The target was a DUF2147 domain-containing protein from Betaproteobacteria.

Target sequence: MKHAWKTAGAAVILGLMSQIALADSAAGVWKNIDDETHQAKALIQISEAGGGELSGKIIKLLHKPDAVCDKCEGDLKDKPVNGMTILWGLKKDGESAWSGGKILDPKSGKVYSAKMKLIDGGKKLEVRGFLGVSLLGRSQVWERQ

Starting minibinder sequence: GIEDMSPAEKKAFAKYLSKRRDSLHDQIDVLNARHAKHYFAAAANKGDTELVASLNEKMADLKAQMTAKFKQLDKVDYLDDQL

The predicted pose of the binder on its target:
């Protein structure tokens, strides 16, 4: 009687997803809130724009939703602020930080140099627009949605 | 405050705030240009320690003035957001 033996195939399921530290990513939807009143002003979507750069677009303007950028230059002049790309060119610069970008203020049409960093365990994003070699400017803190 | 304003008064105040914002940005641009001029002058004259010290003092004063103007700009935008 010829023997039959079965080779048990061990299926090793490597279900380990790469443990990319998603808390170190600024991609996602952020809410711009006034720190004093807690009034929400806008929702901003930050996304990968290619070349290792992040960009940010206003996806919902919660206050004055019909606002246009009457002070913007070029192709942005008089365009709706709702849907506008206001943050661009940000590249990773250390742990949970990005720099080398630009930020547009739709109220003034001014474009600042921009950097940003994750704070509060990745729940908040500090976004800083600044000028020249003085590095002086303005900061906002956005809340992850 | 603002809640006591008529629609016409709110419109006039928004226009005032917009002009104030423009004026603050113009003032910041002037201060920033002066700071940059001193910064590059100091970089070009590193061996002249008295000149560099004087330029650093001027730059510190300009940065203090710019900081105050940015705070005023934040207040303008806050008031505009209440309209």
């Amino acid at each position: 009687m010829k023997h039959a033996w079965k080779t048990a195939g061990a299926a090793v399921i490597l279900g380990l997803m790469s443990q990319i530290a998603l808390a170190d990513s600024a991609a996602g939807v952020w809410k711009n809130i006034d720190d004093e009143t807690h009034q929400a002003k806008a929702l901003i979507q930050i996304s990968e724009a290619g070349g290792g750069e992040l960009s940010g677009k206003i996806i919902k303007l919660l206050h004055k939703p019909d606002a246009v950028c009457d002070k913007c230059e070029g192709d942005l002049k008089d365009k709706p602020v709702n849907g506008m790309t206001i943050l661009w060119g940000l590249k990773k610069d250390g742990e949970s930080a990005w720099s080398g970008g630009k930020i547009l203020d739709p109220k003034s049409g001014k474009v600042y140099s921009a950097k940003m960093k994750l704070i509060d365990g990745g729940k908040k994003l500090e976004v800083r627009g600044f000028l020249g070699v003085s590095l002086l400017g303005r900061s906002q803190v956005w809340e992850r949605q | 405050g603002i809640e006591d304003m008529s629609p016409a008064e709110k419109k006039a105040f928004a226009k005032y705030l917009s002009k104030r914002r423009d004026s603050l940005h113009d003032q910041i641009d002037v201060l920033n240009a002066r700071h940059a001029k001193h910064y590059f002058a100091a970089a070009a004259n590193k061996g002249d320690t008295e000149l560099v010290a004087s330029l650093n003092e001027k730059m510190a004063d300009l940065k203090a003035q710019m900081t105050a103007k940015f705070k005023q700009l934040d207040k303008v935008d806050y008031l505009d957001d209440q309209l």

All structures and binding outcomes here were computed predictions, not measurements.

The first mutant combined two mutations in the binder's second helix, Lys63 to Glu and Tyr78 to Arg. Lys63 had rested on the target's Leu136, and Tyr78 on its Asp34 and Thr37. Compared with the starting design, the pair was predicted to enhance affinity, and this mutant became the working design. Glu63 stayed against Leu136, while Arg78 formed salt bridges with the target's Asp34, Asp35 and Glu36. A positive side chain beside that acidic loop was the likeliest explanation, although neither mutation was tried alone.

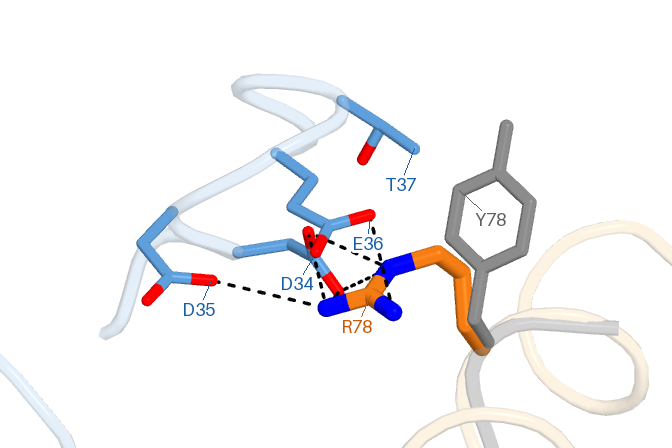
Tyr78 to Arg beside the target's Asp34, Asp35, Glu36 and Thr37, with the old side chain gray, the new one orange and target residues blue. In every panel, a dashed line is a polar contact in that particular model; the text follows the consensus of the predictions, so the two can differ.

Next came Phe70 to Val with Asp74 to Ser. Phe70 had nestled among the target's Tyr112, Leu131, Leu136, Gly137 and Arg138, and Asp74 had a salt bridge to that same arginine. As I read the prediction, this was a large loss for binding. The mutant had no reliable placement on the target. Shrinking the hydrophobic ring, removing the charge pair, or both could have been responsible.

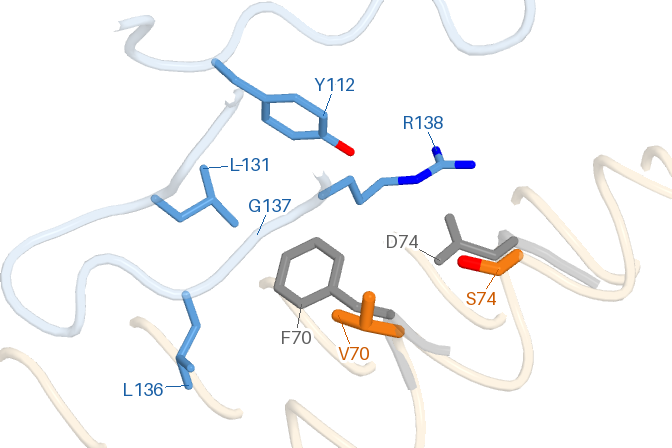
Phe70 to Val and Asp74 to Ser, laid onto the earlier pose, with the target's Tyr112, Leu131, Leu136, Gly137 and Arg138.

Asp29 in the first helix was paired with the target's Lys110, as Asp74 was with its Arg138. The binder was modified through Asp29 to Gly and Asp74 to Leu, and its predicted affinity fell steeply. No convincing complex emerged. Both mutations removed a negative charge facing a positive one, and glycine may also have loosened the helix, but their effects could not be separated.

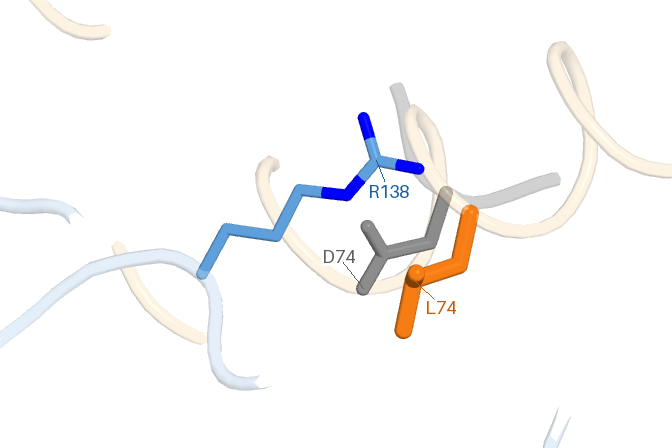
Asp74 to Leu beside the target's Arg138.

Leu83 to Gln altered the binder's terminal residue, which only grazed the target's His63 and Lys64. It probably left the binder holding the target less tightly, according to the prediction. Gln83 grazed the same residues, so the contacts did not explain the decline.

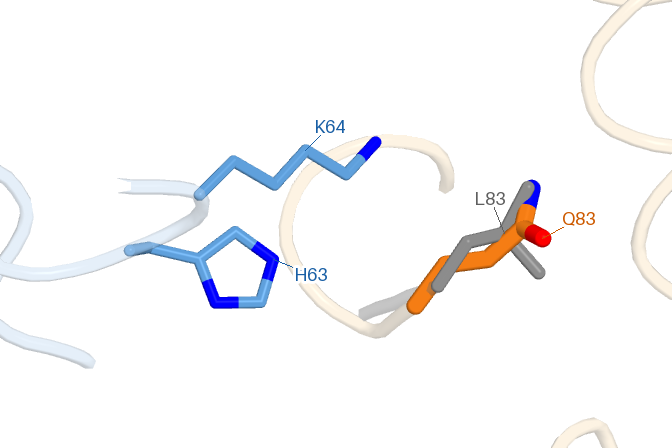
Leu83 to Gln near the target's His63 and Lys64.

Asp77, in the second helix, formed a salt bridge with the target's Arg138 and leaned on its Lys107, close to the like charge of its Asp105. The Asp77 to Asn mutant was assessed, and its computed binding was far weaker than the working design's. Asn77 hardly reached Lys107 or Arg138, and the binder's Arg78 lost its bridges to the target's Asp34 and Asp35. Attraction to the basic residues apparently mattered more than repulsion from Asp105.

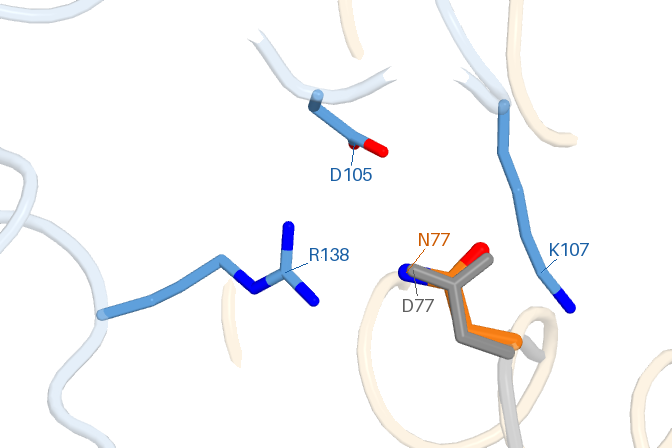
Asp77 to Asn among the target's Asp105, Lys107 and Arg138.

His25 to Arg was paired with Leu83 to Phe. His25, in the first helix, had lain against the target's Ser108 and Lys110, while Leu83 had skimmed its His63 and Lys64. With the working design as the baseline, the pair greatly lowered predicted affinity. The binding position became uncertain. A long, positive arginine might have been unwelcome next to Lys110, though the phenylalanine could also have contributed.

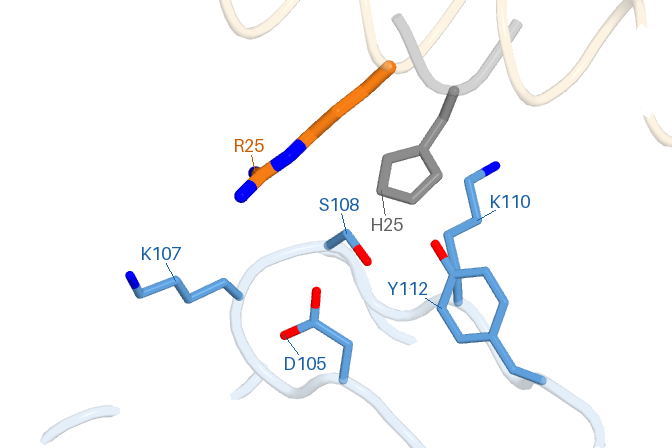
His25 to Arg near the target's Asp105, Lys107, Ser108, Lys110 and Tyr112.

Another mutant carried Tyr39 to Asn and Asp77 to Glu. Tyr39, in the first helix, had touched the target's Val133, and Asp77 had contacted its Lys107 and Arg138. Compared with the working design, these mutations were predicted to reduce affinity sharply. Asn39 still met Val133, but Glu77 made a salt bridge with Lys107 instead of Arg138. That change of partner was a plausible cause, though this mutant alone could not establish it.

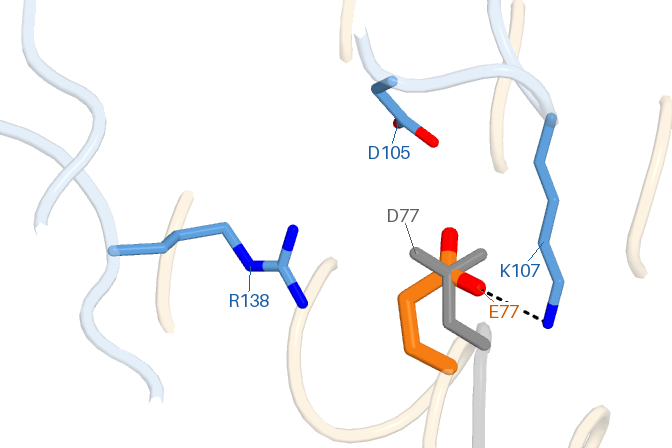
Asp77 to Glu with the target's Asp105, Lys107 and Arg138.

Leu73 to Trp enlarged a second-helix residue that had only brushed the target's Tyr112 and Arg138. The way I saw the computed result, it was a major loss for binding. The mutant found no dependable pose. The bulky indole probably crowded the area where the binder's Phe70, Asp74 and Asp77 met the target.

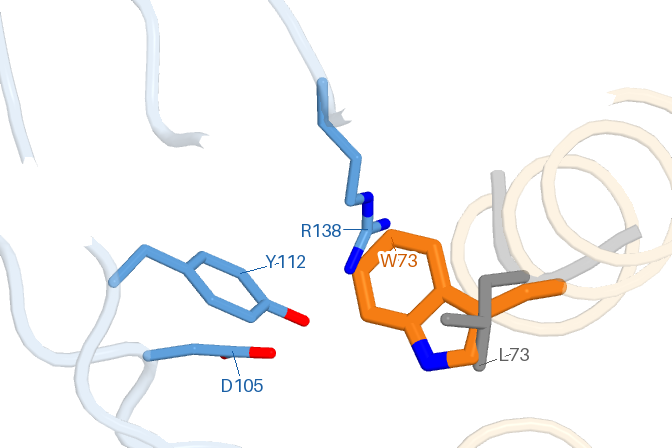
Leu73 to Trp, laid onto the earlier pose, with the target's Asp105, Tyr112 and Arg138.

Through Phe70 to Thr alone, the binder gave up the ring that sat among the target's Tyr112, Leu131, Leu136, Gly137 and Arg138. Its modelled affinity plunged, and it could not be placed with confidence. Threonine, like the earlier valine, was probably too small to fill this largely hydrophobic site, and both suit a helix less well. Here the loss needed no accompanying mutation.

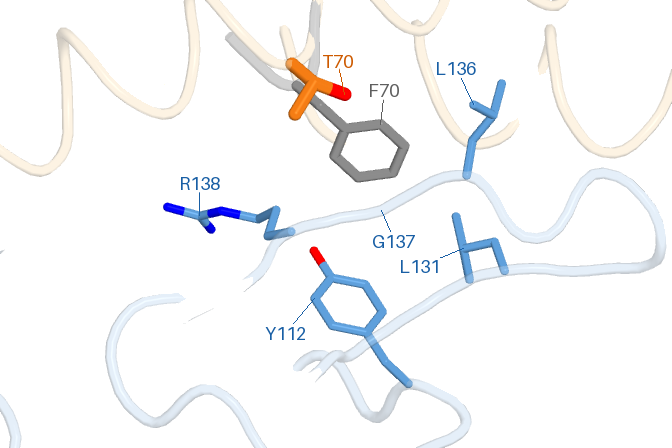
Phe70 to Thr, laid onto the earlier pose, among the target's Tyr112, Leu131, Leu136, Gly137 and Arg138.

Met66 to His and Asp74 to Tyr changed second-helix residues that had touched the target's Leu136 and Arg138, respectively. In all likelihood, the prediction suggested, they left the binder attached much less tightly. It adopted a different pose, with His66 hydrogen-bonded to the target's Ser113 and Tyr74 lacking any consistent partner. Losing the hydrophobic contact, the salt bridge or both may have undone the original arrangement.

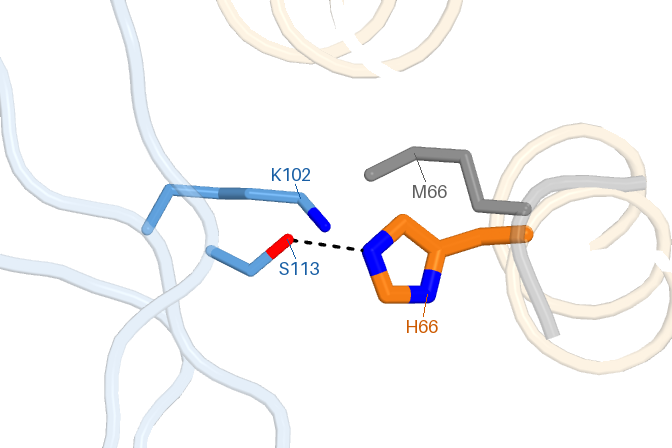
Met66 to His near the target's Lys102 and Ser113, with the old binder laid onto the new pose.

His35, in the first helix, lay on the target's Val133 and Ser134. When the His35 to Phe mutant was assessed, its predicted binding was about on par with the working design's, and it was not adopted. Phe35 covered the same residues, and the binder's Asn32 settled against the target's Leu131. Either flat ring seemed adequate for this loop.

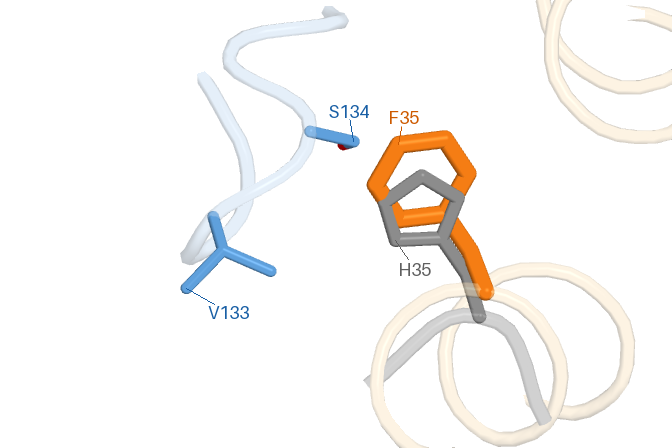
His35 to Phe against the target's Val133 and Ser134.

Ile28 to Met replaced a first-helix residue that scarcely reached the target's Leu131. Taking the working design as the baseline, it lowered computed affinity. Met28 and the binder's Met66 both came to rest on Leu131, but Arg78 lost its salt bridge to the target's Asp35. The extra packing may have shifted the binder at the expense of the acidic loop.

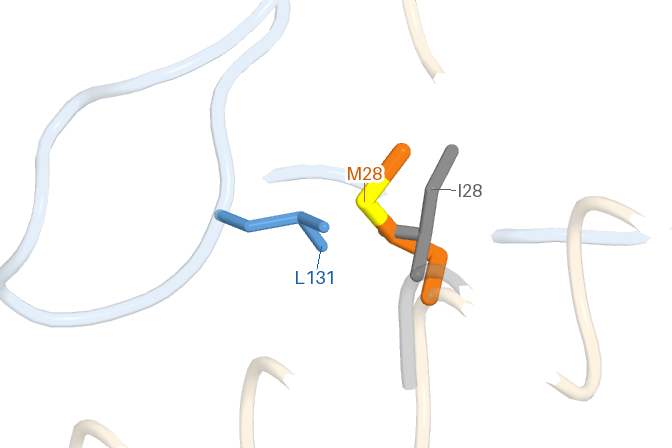
Ile28 to Met beside the target's Leu131.

Asp81 to Ser was tried near the end of the second helix. Asp81 had salt bridges to the target's Lys41 and Lys107 and backbone hydrogen bonds involving its Gln39 and His63, despite sitting near its Asp34. Relative to the working design, the mutation was predicted to weaken affinity greatly. Ser81 kept only a new hydrogen bond to Asp34, and the binder's Arg78 lost its bridges to Asp34 and Asp35. The carboxylate had probably anchored this whole end of the helix.

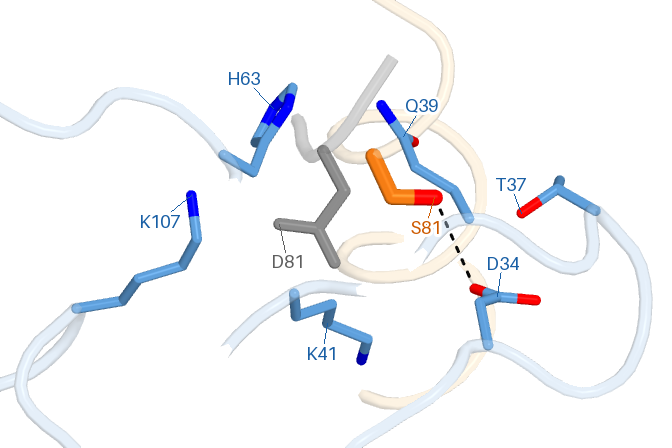
Asp81 to Ser with the target's Asp34, Thr37, Gln39, Lys41, His63 and Lys107.

Asp77 to Glu was then tested by itself, lengthening the side chain that touched the target's Lys107 and bridged to its Arg138. To my eye, the prediction showed a severe loss for binding. Glu77 again traded Arg138 for Lys107, and the binder's Arg78 lost its contacts with the target's Thr37 and its bridges to Asp34 and Asp35. This mutation could therefore account for the earlier double mutant's decline. Together with the asparagine result, it suggested that position 77 needed both aspartate's charge and its short reach.

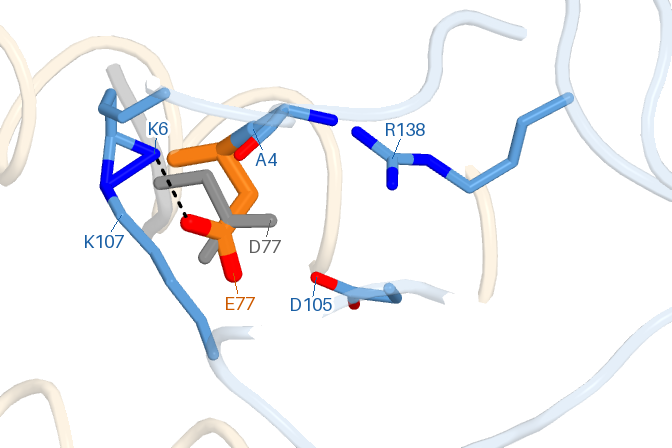
Asp77 to Glu with the target's Ala4, Lys6, Asp105, Lys107 and Arg138.

Arg21, in the first helix, lay along the target's Lys107 and Ser108, despite sharing the lysine's charge. The binder was modified through Arg21 to Leu, and its expected affinity dropped a long way. No trustworthy pose remained. Arginine's length and polar tip may have provided a fit that outweighed the repulsion, although the contacts left the reason unclear.

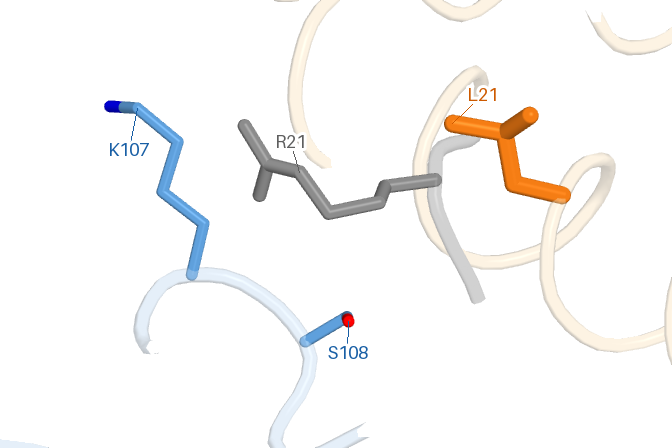
Arg21 to Leu, laid onto the earlier pose, beside the target's Lys107 and Ser108.

Asn32 to His changed a first-helix residue in faint contact with the target's Leu131 and Gly132. It probably left the binder holding on about as tightly in the model, and the working design was retained. His32 rested more fully on Leu131, but additional packing at this edge seemed to count for little.

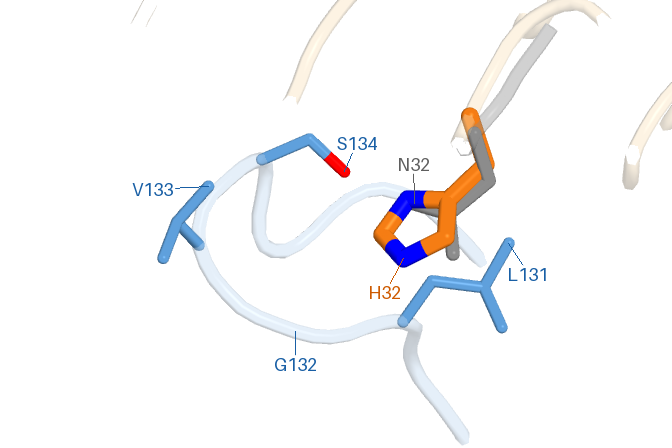
Asn32 to His beside the target's Leu131, Gly132, Val133 and Ser134.

The His25 to Asn mutant replaced the ring that lay against the target's Ser108 and Lys110. Its predicted binding was stronger than the working design's, and the mutation was carried forward. Asn25 only lightly touched the target's Ser108, Lys110 and Tyr112, while the binder's Leu73 now pressed against the target's Arg138. A smaller, neutral side chain may have let the binder settle better, which would also fit the poor showing of the mutant containing Arg25.

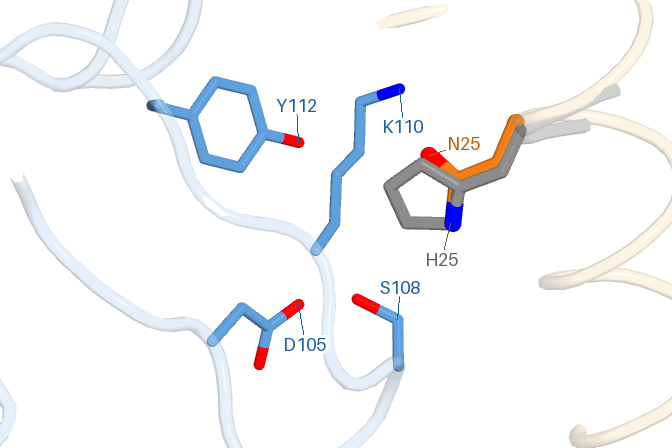
His25 to Asn near the target's Asp105, Ser108, Lys110 and Tyr112.

Arg78 to Lys kept the charge of the residue that bridged to the target's Asp34, Asp35 and Glu36 and touched its Thr37. Against the new working design as baseline, it reduced predicted affinity. Lys78 retained the bridges to Asp35 and Glu36 but lost Asp34 and Thr37, and the binder's Asp77 slipped off the target's Lys107. Arginine's broad guanidinium group presumably spanned the loop better than lysine's compact amine.

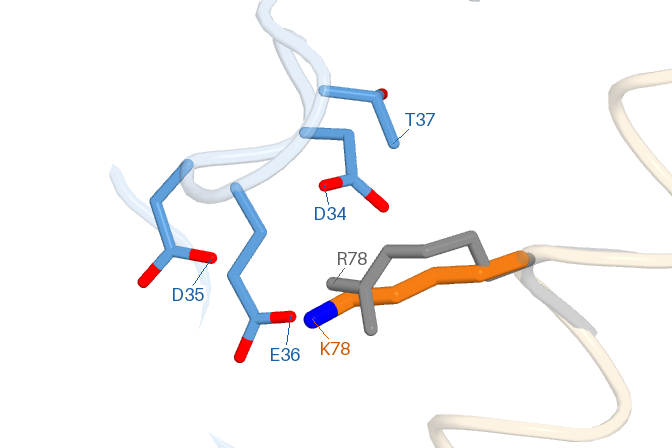
Arg78 to Lys beside the target's Asp34, Asp35, Glu36 and Thr37.

Tyr39 to Leu was combined with Asp80 to Trp. Tyr39 had rested on the target's Val133, and Asp80, in the second helix, had a salt bridge to its Lys107. Compared with the working design, the pair was predicted to reduce affinity substantially. Leu39 still touched Val133, although the binder's His35 no longer did, and Trp80 lay against the target's Lys64 and Lys107. Packing may have been a poor substitute for the charge pair, but neither mutation was isolated.

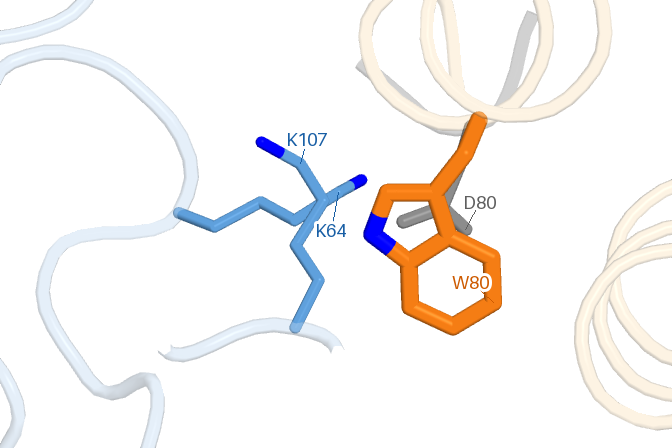
Asp80 to Trp beside the target's Lys64 and Lys107.

The best design overall carried His25 to Asn, Lys63 to Glu and Tyr78 to Arg. It was predicted to bind far better than the starting design, with a confidently modelled interface.

Final sequence: GIEDMSPAEKKAFAKYLSKRRDSLNDQIDVLNARHAKHYFAAAANKGDTELVASLNEKMADLEAQMTAKFKQLDKVDRLDDQL

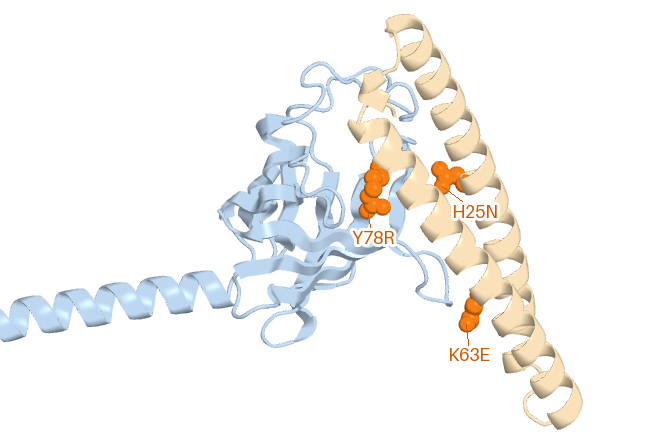
The final complex, with the target pale blue, the binder pale orange and side chains that differ from the start shown as orange spheres.

Against this target, the predictions favored a hydrophobic anchor surrounded by well-placed charges. On the binder, that meant a large ring at position 70, set among the target's Tyr112, Leu131 and Leu136. It also meant aspartate at 77 for the target's Arg138, aspartate at 81 for its Lys41 and Lys107, and arginine, in preference to lysine, at 78 for its acidic Asp34 to Glu36 loop. The binder's Asp29, Met66, Asp74 and Asp80 looked worth keeping too, though they were only changed in double mutants.

Along the binder's first helix, the predictions favored arginine at 21 and the small, neutral asparagine at 25, while positions 32 and 35 tolerated the substitutions tried. They argued against shrinking Phe70, enlarging Leu73 to tryptophan, lengthening or neutralizing Asp77, and removing the charge of Asp81, and they preferred the original Ile28 and Leu83. Extra packing on the target's Leu131 brought no predicted benefit, and mutants that loosened Arg78's hold on the acidic loop consistently fared worse.